The binder covers a two-part surface on a Cu-Zn superoxide dismutase from Rhabditomorpha: a largely hydrophobic N-terminal helix, and a neighboring patch of strands and polar loops. The binder is a 74-residue miniprotein with three helices. All structures and binding outcomes here are computed predictions, with no experiment behind them.

Target sequence: MKNRVILVLALLACTEAASEVIRARAYIFKAVEGQIPIELIGTIDFDQSGSFLKLNGSVSGLAAGKHGFHIHEKGDTGNGCLSAGSHYNPHKLSHGAPDDSNRHIGDLGNIESPASGDTAISVSDSLASLSGQYSIIGRSVVIHEKTDDLGRGNSDQSKTTGNAGARLACGTIGTI

Starting binder sequence: QTLLEQIIELVEEAEDDESLEEAYEKAKRLFYRDIMRALFKKNGGKKDISEKEFEEVKREFMAQMMAEYEELLA

Predicted structure:
């Protein structure tokens, strides 16, 4: 008991990987039902140091307002991003906000687009990772039509999709 | 119930190596939830967190839990 608590606390303290920064990139393409992605609308760079993951990038052509922003389980961007499957959820939890303990690994919340539609992406997360058993490498980023309700909506879908609506764009997360 | 108390509870419920690994994964999610909540609060809800801020808050949480654990054992 005492040794096991100390072990867990030590593991939490020492969760840092080596000093290497792990990098990935997703080229973000517009979703068109029934088609292979062809229209590039942006790029997202992923940088991870220890448990800290940072996403930086931009996409164009989004309507003003908030858009659900998630990692989906598959890197297949076909059929208007539908082939990407569901939110990446290896622990079989409910949909939530980035700062919930009960969330999908892929639950990165919302991004906010200005009236111009040129959206800067600057997102940090501590659970999504480019390394280890639950790596997001080879999976996809998907940008949704509507606001993600962060698991706080009045429907069953709030606990699965966040009611974020259609998939507007996506991209496969590849090593670089 | 403090973060440390929640972690102790998870660890005490584990009966073998497999359930201890599950307890660690749950503890990790709680730990980072609390860290991210503190960071989002400092940033007015914005998700643009610097690595420096993250490491500072992570260090503060670890220090607080270690101090609390030392007091519990006293």
């Amino acid at each position: 008991m005492k040794n096991r608590v100390i072990l867990v606390l030590a593991l939490l303290a020492c969760t840092e990987a080596a000093s290497e920064v792990i990098r990935a990139r997703a080229y973000i393409f517009k979703a068109v039902e029934g088609q292979i992605p062809i229209e590039l609308i942006g790029t997202i760079d992923f940088d991870q140091s220890g448990s800290f993951l940072k996403l930086n990038g931009s996409v164009s052509g989004l309507a003003a307002g908030k858009h659900g922003f998630h990692i989906h389980e598959k890197g297949d961007t076909g059929n208007g991003c539908l082939s990407a499957g569901s939110h990446y959820n290896p622990h079989k939890l409910s949909h939530g906000a980035p700062d919930d303990s009960n969330r999908h690994i892929g639950d990165l919340g919302n991004i906010e687009s200005p009236a111009s539609g040129d959206t800067a992406i600057s997102v940090s997360d501590s659970l999504a990772s480019l390394s280890g058993q639950y790596s997001i490498i080879g999976r996809s980023v998907v940008i949704h039509e509507k606001t993600d309700d962060l698991g706080r909506g009045n429907s069953d879908q709030s606990k699965t999709t966040g009611n974020a609506g259609a998939r507007l764009a996506c991209g496969t997360i590849g090593t670089i | 119930q403090t973060l440390l108390e929640q972690i102790i509870e998870l660890v005490e419920e584990a009966e073998d190596d497999e359930s201890l690994e599950e307890a660690y994964e749950k503890a990790k999610r709680l730990f980072y939830r609390d860290i991210m909540r503190a960071l989002f609060k400092k940033n007015g809800g914005k998700k643009d967190i610097s690595e420096k801020e993250f490491e500072e808050v992570k260090r503060e949480f670890m220090a607080q839990m270690m101090a609390e654990y030392e007091e519990l054992l006293a």

Each design mutates the incumbent, the best binder so far. Target residues are labeled as such, and all others are the binder's.

Logged D16T+L30S+R37A. Predicted affinity for the target: worsened. R37, on helix 2, forms a salt bridge with target D100 and a hydrogen bond to the backbone of target D99. Alanine can make neither. D16 and L30 only graze the target, so losing the arginine is the likeliest cost. The starting binder remains the incumbent.

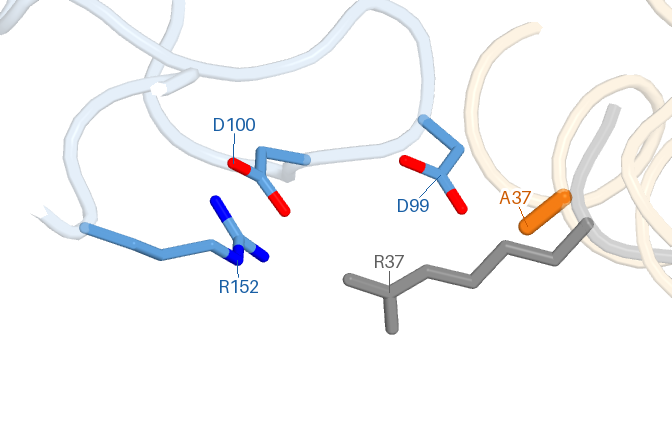
R37A near target D99, D100 and R152, with the old side chain gray, the new one orange and target residues blue. Here and below, any dashes link polar atoms that lie close in one sampled model; only those that persist from model to model count as bonds in the text.

What F31L+F54S+Y69I does to predicted binding is weaken it sharply. In the incumbent, F31 rests on target L12, F54 on target F52 and S126, and Y69 on target V5, I6 and L9. The variant cannot be placed reliably, perhaps because aromatic packing is stripped from both parts of the site at once.

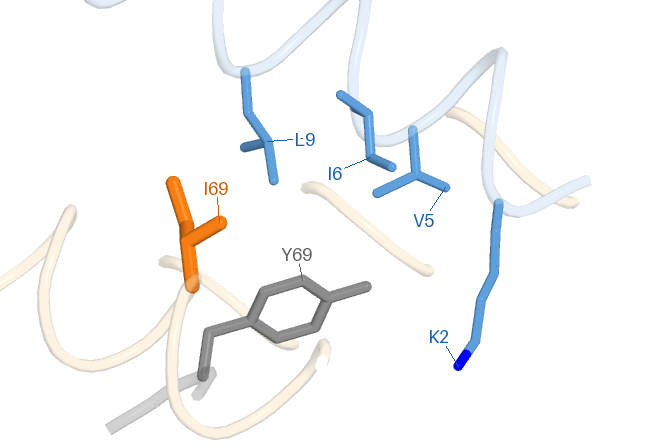
Y69I beside target K2, V5, I6 and L9.

If R29M+M36H+K47S is introduced, the computed verdict for binding is severe impairment. M29 gives up arginine's packing against target L93 and S101. S47, in the loop after helix 2, keeps the backbone bonds to target S124 but loses lysine's hydrogen bonds to the backbone of target L108 and N110. A new bond from H36 to the backbone of target S124 apparently cannot compensate.

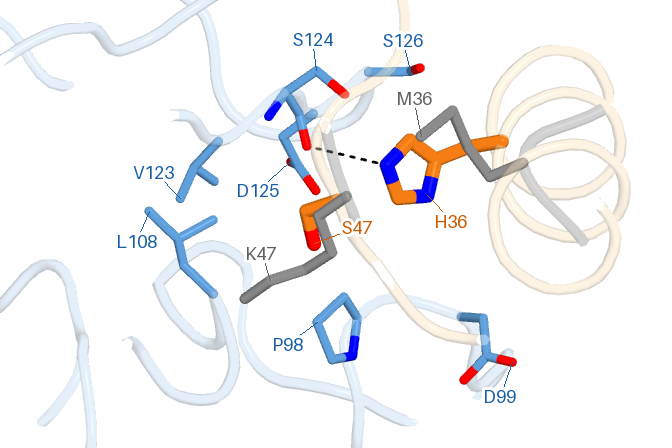
K47S and M36H among target D99, L108, V123, S124, D125 and S126.

R29Y+F31W+F54K, within the binding region, strongly disfavors modelled binding. No dependable pose emerges, so only the old contacts offer clues. Lysine puts a charge where F54 meets target F52, while bulky rings must fit where R29 meets target L93 and L127 and where F31 meets target L12.

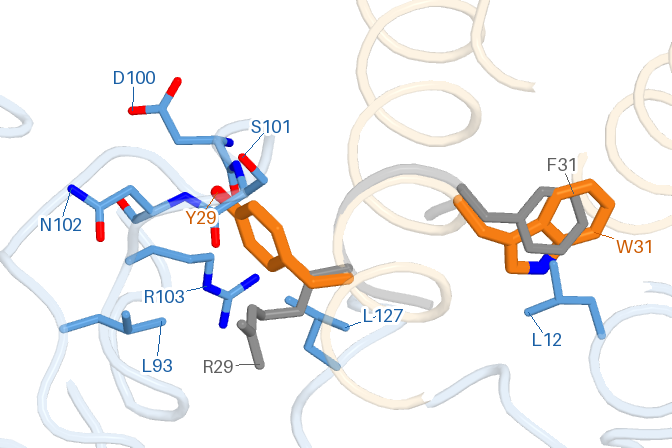
R29Y and F31W laid onto the incumbent's pose, near target L12, L93, S101 and L127.

L30M+S50A+Y69F in the binder is expected to lower affinity greatly. L30 and S50 merely brush target S101 and F52, respectively, and F69 retains the ring that lies against the target helix. The variant has no trustworthy placement, and the old contacts do not explain why.

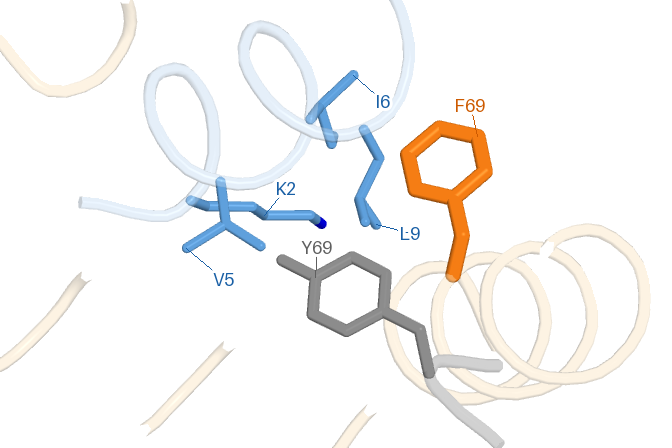
Y69F laid onto the incumbent's pose, near target V5, I6 and L9.

E12V+L20W+K28W, compared with the incumbent, is predicted to reduce affinity. Both tryptophans on helix 2 extend their reach, W20 to target L7 and V8 and W28 to target S51. However, V12 loses contact with target M1, and Y32 with target L127. Added contact does not guarantee a better interface, and the responsible mutation is unclear.

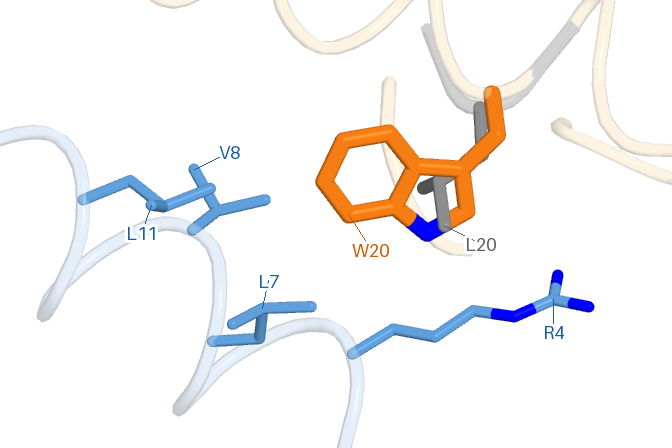
L20W beside target R4, L7, V8 and L11.

Logged T2S+L20F+K47Q. Predicted affinity for the target: improved. F20 keeps leucine's contact with target R4 and adds the hydrophobic target L7 and V8. Q47 loses the bond to target N110, retains those to target L108 and S124, and settles against target P98 and V123. Position 2 makes no steady contact, so the gain probably comes from F20, Q47 or both, although W20 reaches the same residues in a losing design. All three mutations pass into the new incumbent.

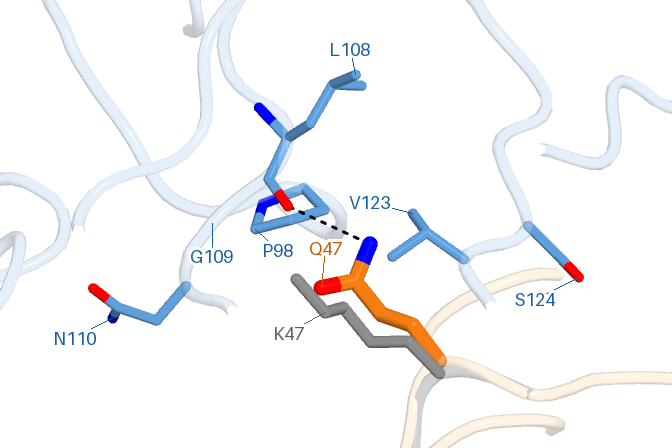
K47Q among target P98, L108, N110, V123 and S124.

What A27P+Y32N+F40D does to modelled binding is weaken it drastically, leaving no reliable pose. Proline may disrupt helix 2. Asparagine is probably too small to replace Y32, which hydrogen-bonds to target T15 and S51 and lies against target S126 and L127. Aspartate swaps the ring covering target P98 and D99 for a negative charge beside an acidic loop.

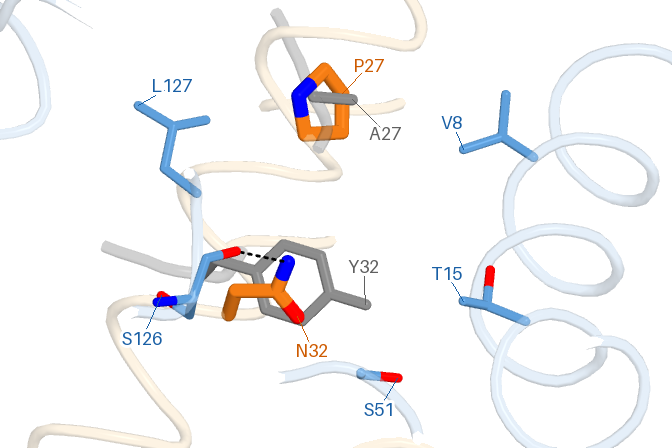
Y32N and A27P with target V8, T15, S51, S126 and L127.

With Y24W+I49Q+M66P, the predicted verdict is a large impairment, and the binder's placement is uncertain. Proline removes the methionine touching target L9 and may break helix 3. Tryptophan could also crowd the place Y24 occupies among target V8, L11 and L12. I49 bonds to target S124 through its backbone, making that mutation harder to judge.

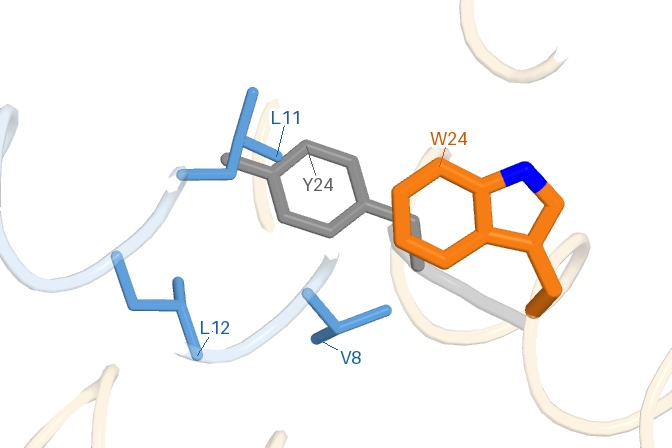
Y24W beside target V8, L11 and L12.

F31Y+K58N+Y69F, within the binding region, favors predicted binding. Y31 still meets target L12, and F69 still meets target V5, I6 and L9, nonpolar partners with no evident need for a hydroxyl. On helix 3, N58 trades lysine's hydrogen bonds to target T15 for contact with target E16, which also gains a hydrogen bond from Y32. That rearrangement may help, but no mutation is isolated. Y69F, part of an earlier large loss, is at least tolerated in this company. This design becomes the incumbent.

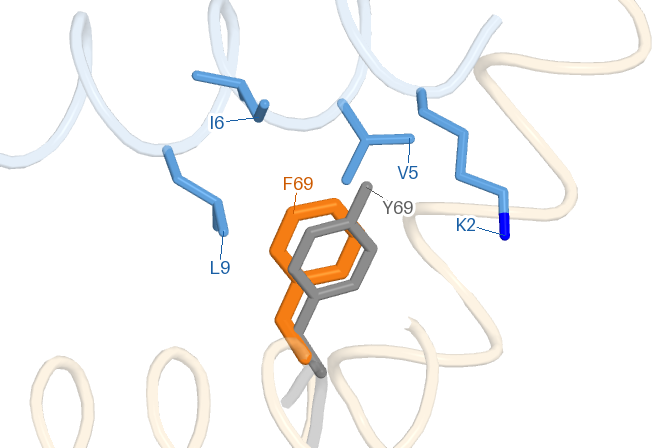
Y69F with target K2, V5, I6 and L9.

V11I+A14Q+R33Q in the binder is expected to leave affinity about intact. I11 adds contact with target V8, Q14 hydrogen-bonds to target R4, and Q33 bonds to the backbone of target P98 and D100. Meanwhile Y32 loses its bond to target S51 and its contact with target L127. Gains and losses may cancel, and the incumbent stays.

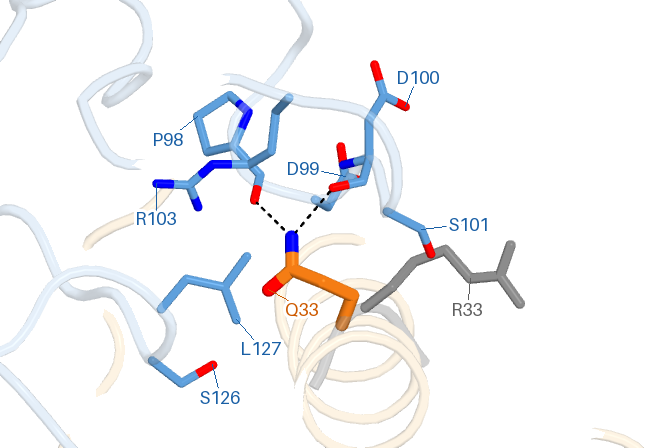
R33Q near target P98, D99, D100, S101 and L127.

I8Y+Y31L+M36E, compared with the incumbent, is predicted to reduce affinity steeply. No pose is dependable, but charge repulsion is plausible, since glutamate replaces a methionine lying against target D99. The design also removes the ring over target L12 and enlarges the helix 1 side chain facing target V5.

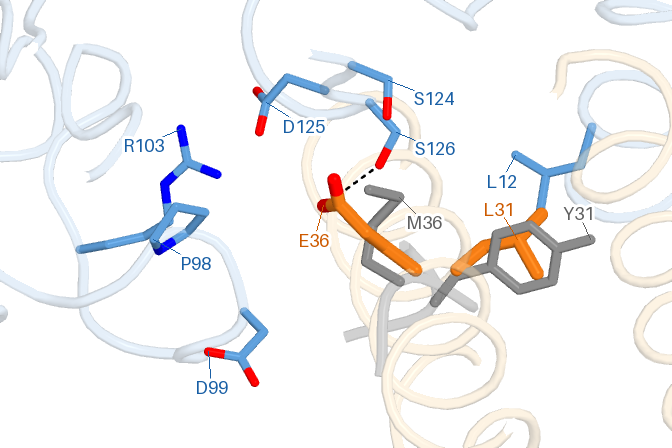
M36E and Y31L with target L12, D99, D125 and S126.

Logged I8F+R37H+F40K. Predicted affinity for the target: worsened. H37 keeps the bond to the backbone of target D99 but lacks the salt bridge to target D100. K40 gains a salt bridge with target D99 while leaving target P98, and Q47 loses its bond to target L108. Neither the new charge pair nor the added contact of F8 with target M1 appears to cover these losses.

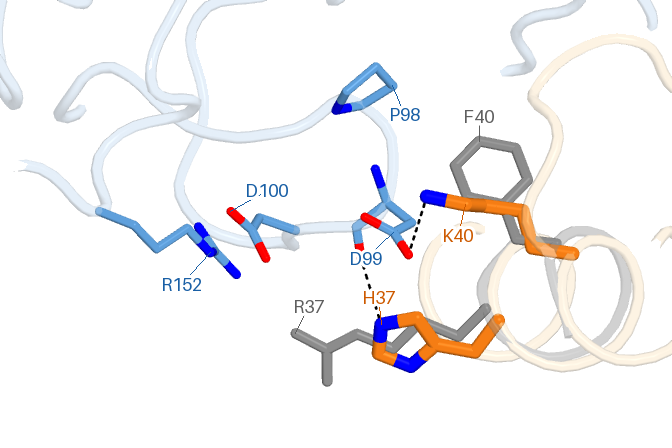
R37H and F40K beside target P98, D99, D100 and R152.

What D16N+R29I+A38E does to computed binding is weaken it greatly. N16 loses the backbone hydrogen bond to target R4. The shorter, branched I29 touches target H91 and L127 but no longer target L93 and S101. E38 makes no steady contact, though it adds negative charge to a helix that faces an acidic loop. These changes only partly explain so large a drop.

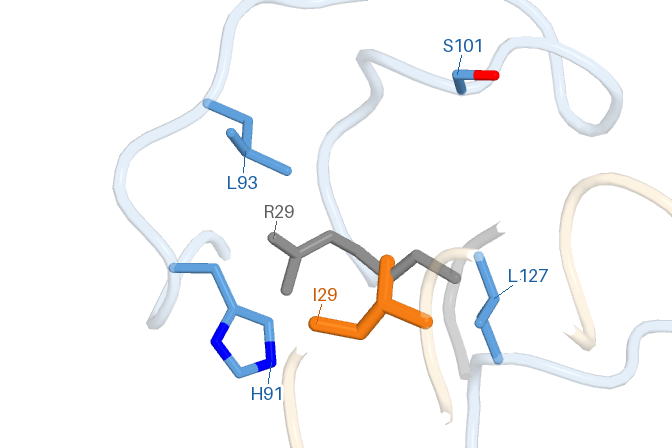
R29I among target H91, L93, S101 and L127.

If I49E+E51Q+M66S is introduced, the modelled verdict is severe impairment, with no settled binding geometry. Serine probably cannot replace methionine's hydrophobic contact with target L9. The other mutations alter charges beside the strands, where the I49 backbone bonds to target K54 and S124, and E51 bonds to target S49 and leans on target F52.

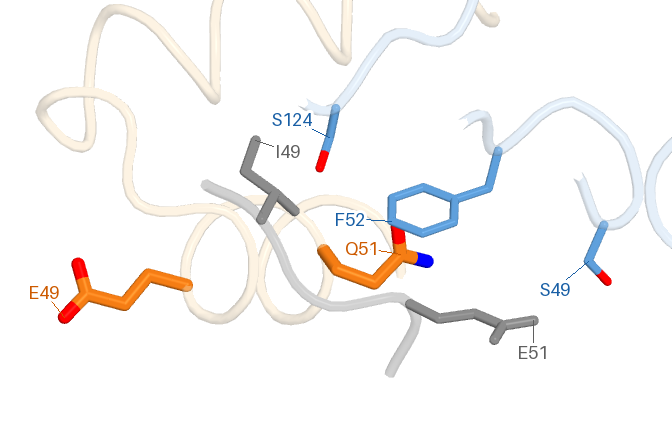
I49E and E51Q laid onto the incumbent's pose, near target S49, F52 and S124.

K28M+F40V+F54L, within the binding region, heavily disfavors predicted binding and yields no credible pose. F40 covers target P98 and D99, and F54 covers target E16, F52 and S126. Both replacements stay hydrophobic, which suggests that ring size and shape matter, although changing K28 beside target L12 may contribute.

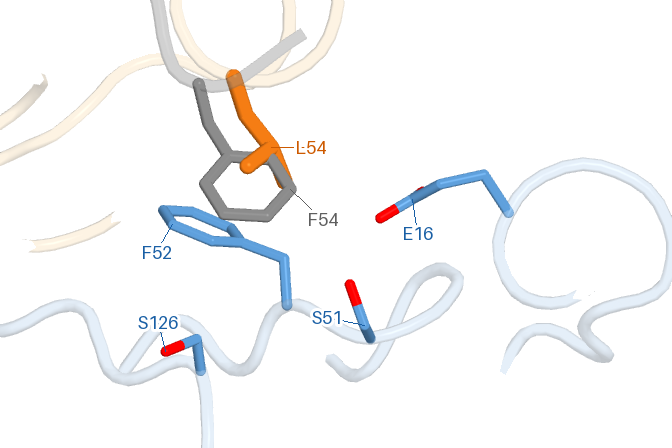
F54L beside target E16, S51, F52 and S126.

R37K+D48E+M66L in the binder is expected to lower affinity. K37 keeps the positive charge yet loses the salt bridge to target D100 and the bond to target D99. The longer E48 still bonds to target S122 but loses aspartate's salt bridge with target K54. L66 maintains contact with target L9. These salt bridges seem to need the fitting geometry as well as the charge.

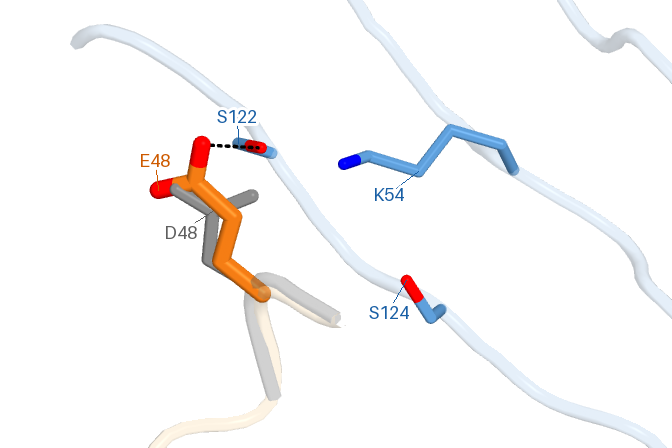
D48E near target K54, S122 and S124.

F40I+Q47I+N58K, compared with the incumbent, is predicted to reduce affinity. Both isoleucines lose contact with target P98, and the nonpolar I47 side chain cannot bond to target L108. K58 returns to target T15, while the bond from Y32 to target E16 disappears. Contacts that came with the earlier improvements are undone, which plausibly explains the decline.

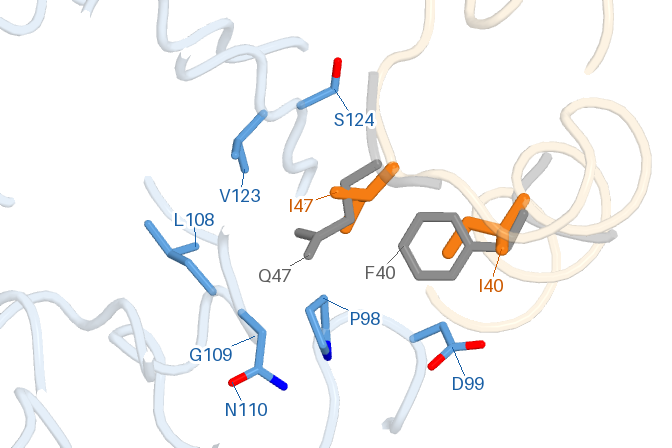
Q47I and F40I among target P98, D99, L108, V123 and S124.

The best design overall carries T2S+L20F+F31Y+K47Q+K58N+Y69F. Its interface is modelled with confidence, and its predicted binding is far better than that of the starting binder.

Final binder sequence: QSLLEQIIELVEEAEDDESFEEAYEKAKRLYYRDIMRALFKKNGGKQDISEKEFEEVNREFMAQMMAEFEELLA

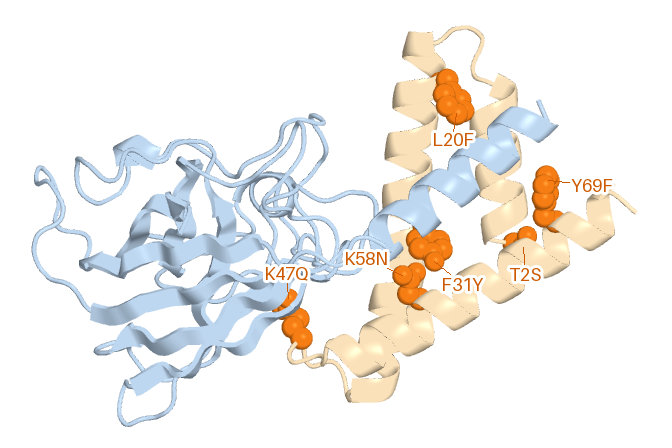
The final complex, with the target pale blue, the binder pale orange and side chains that differ from the start as orange spheres.

Because mutations always come in groups here, preferences at single positions are inferences. Along the target helix, the predictions favor broad hydrophobic cover: F20 against target R4, L7 and V8, aromatic Y24 and Y31 at target L12, M66 at target L9, and F69 across target V5, I6 and L9. Between helix and strands, they favor F54 on target F52, Y32 bonding to target E16 and S51, and a small polar N58 beside target E16.

At the target's loops, they favor a long R29 reaching target L93 and S101, a neutral M36, an aromatic F40 over target P98, and R37 paired with target D100. At the strands, they favor backbone bonds to target S124, a Q47 that both packs and bonds to target L108, and a short acidic D48 for target K54.

The predictions argue against prolines within helices, smaller replacements for interface rings, and new negative charge near target D99 and D100. Even swaps that preserve charge are best avoided where a salt bridge depends on side-chain reach and shape.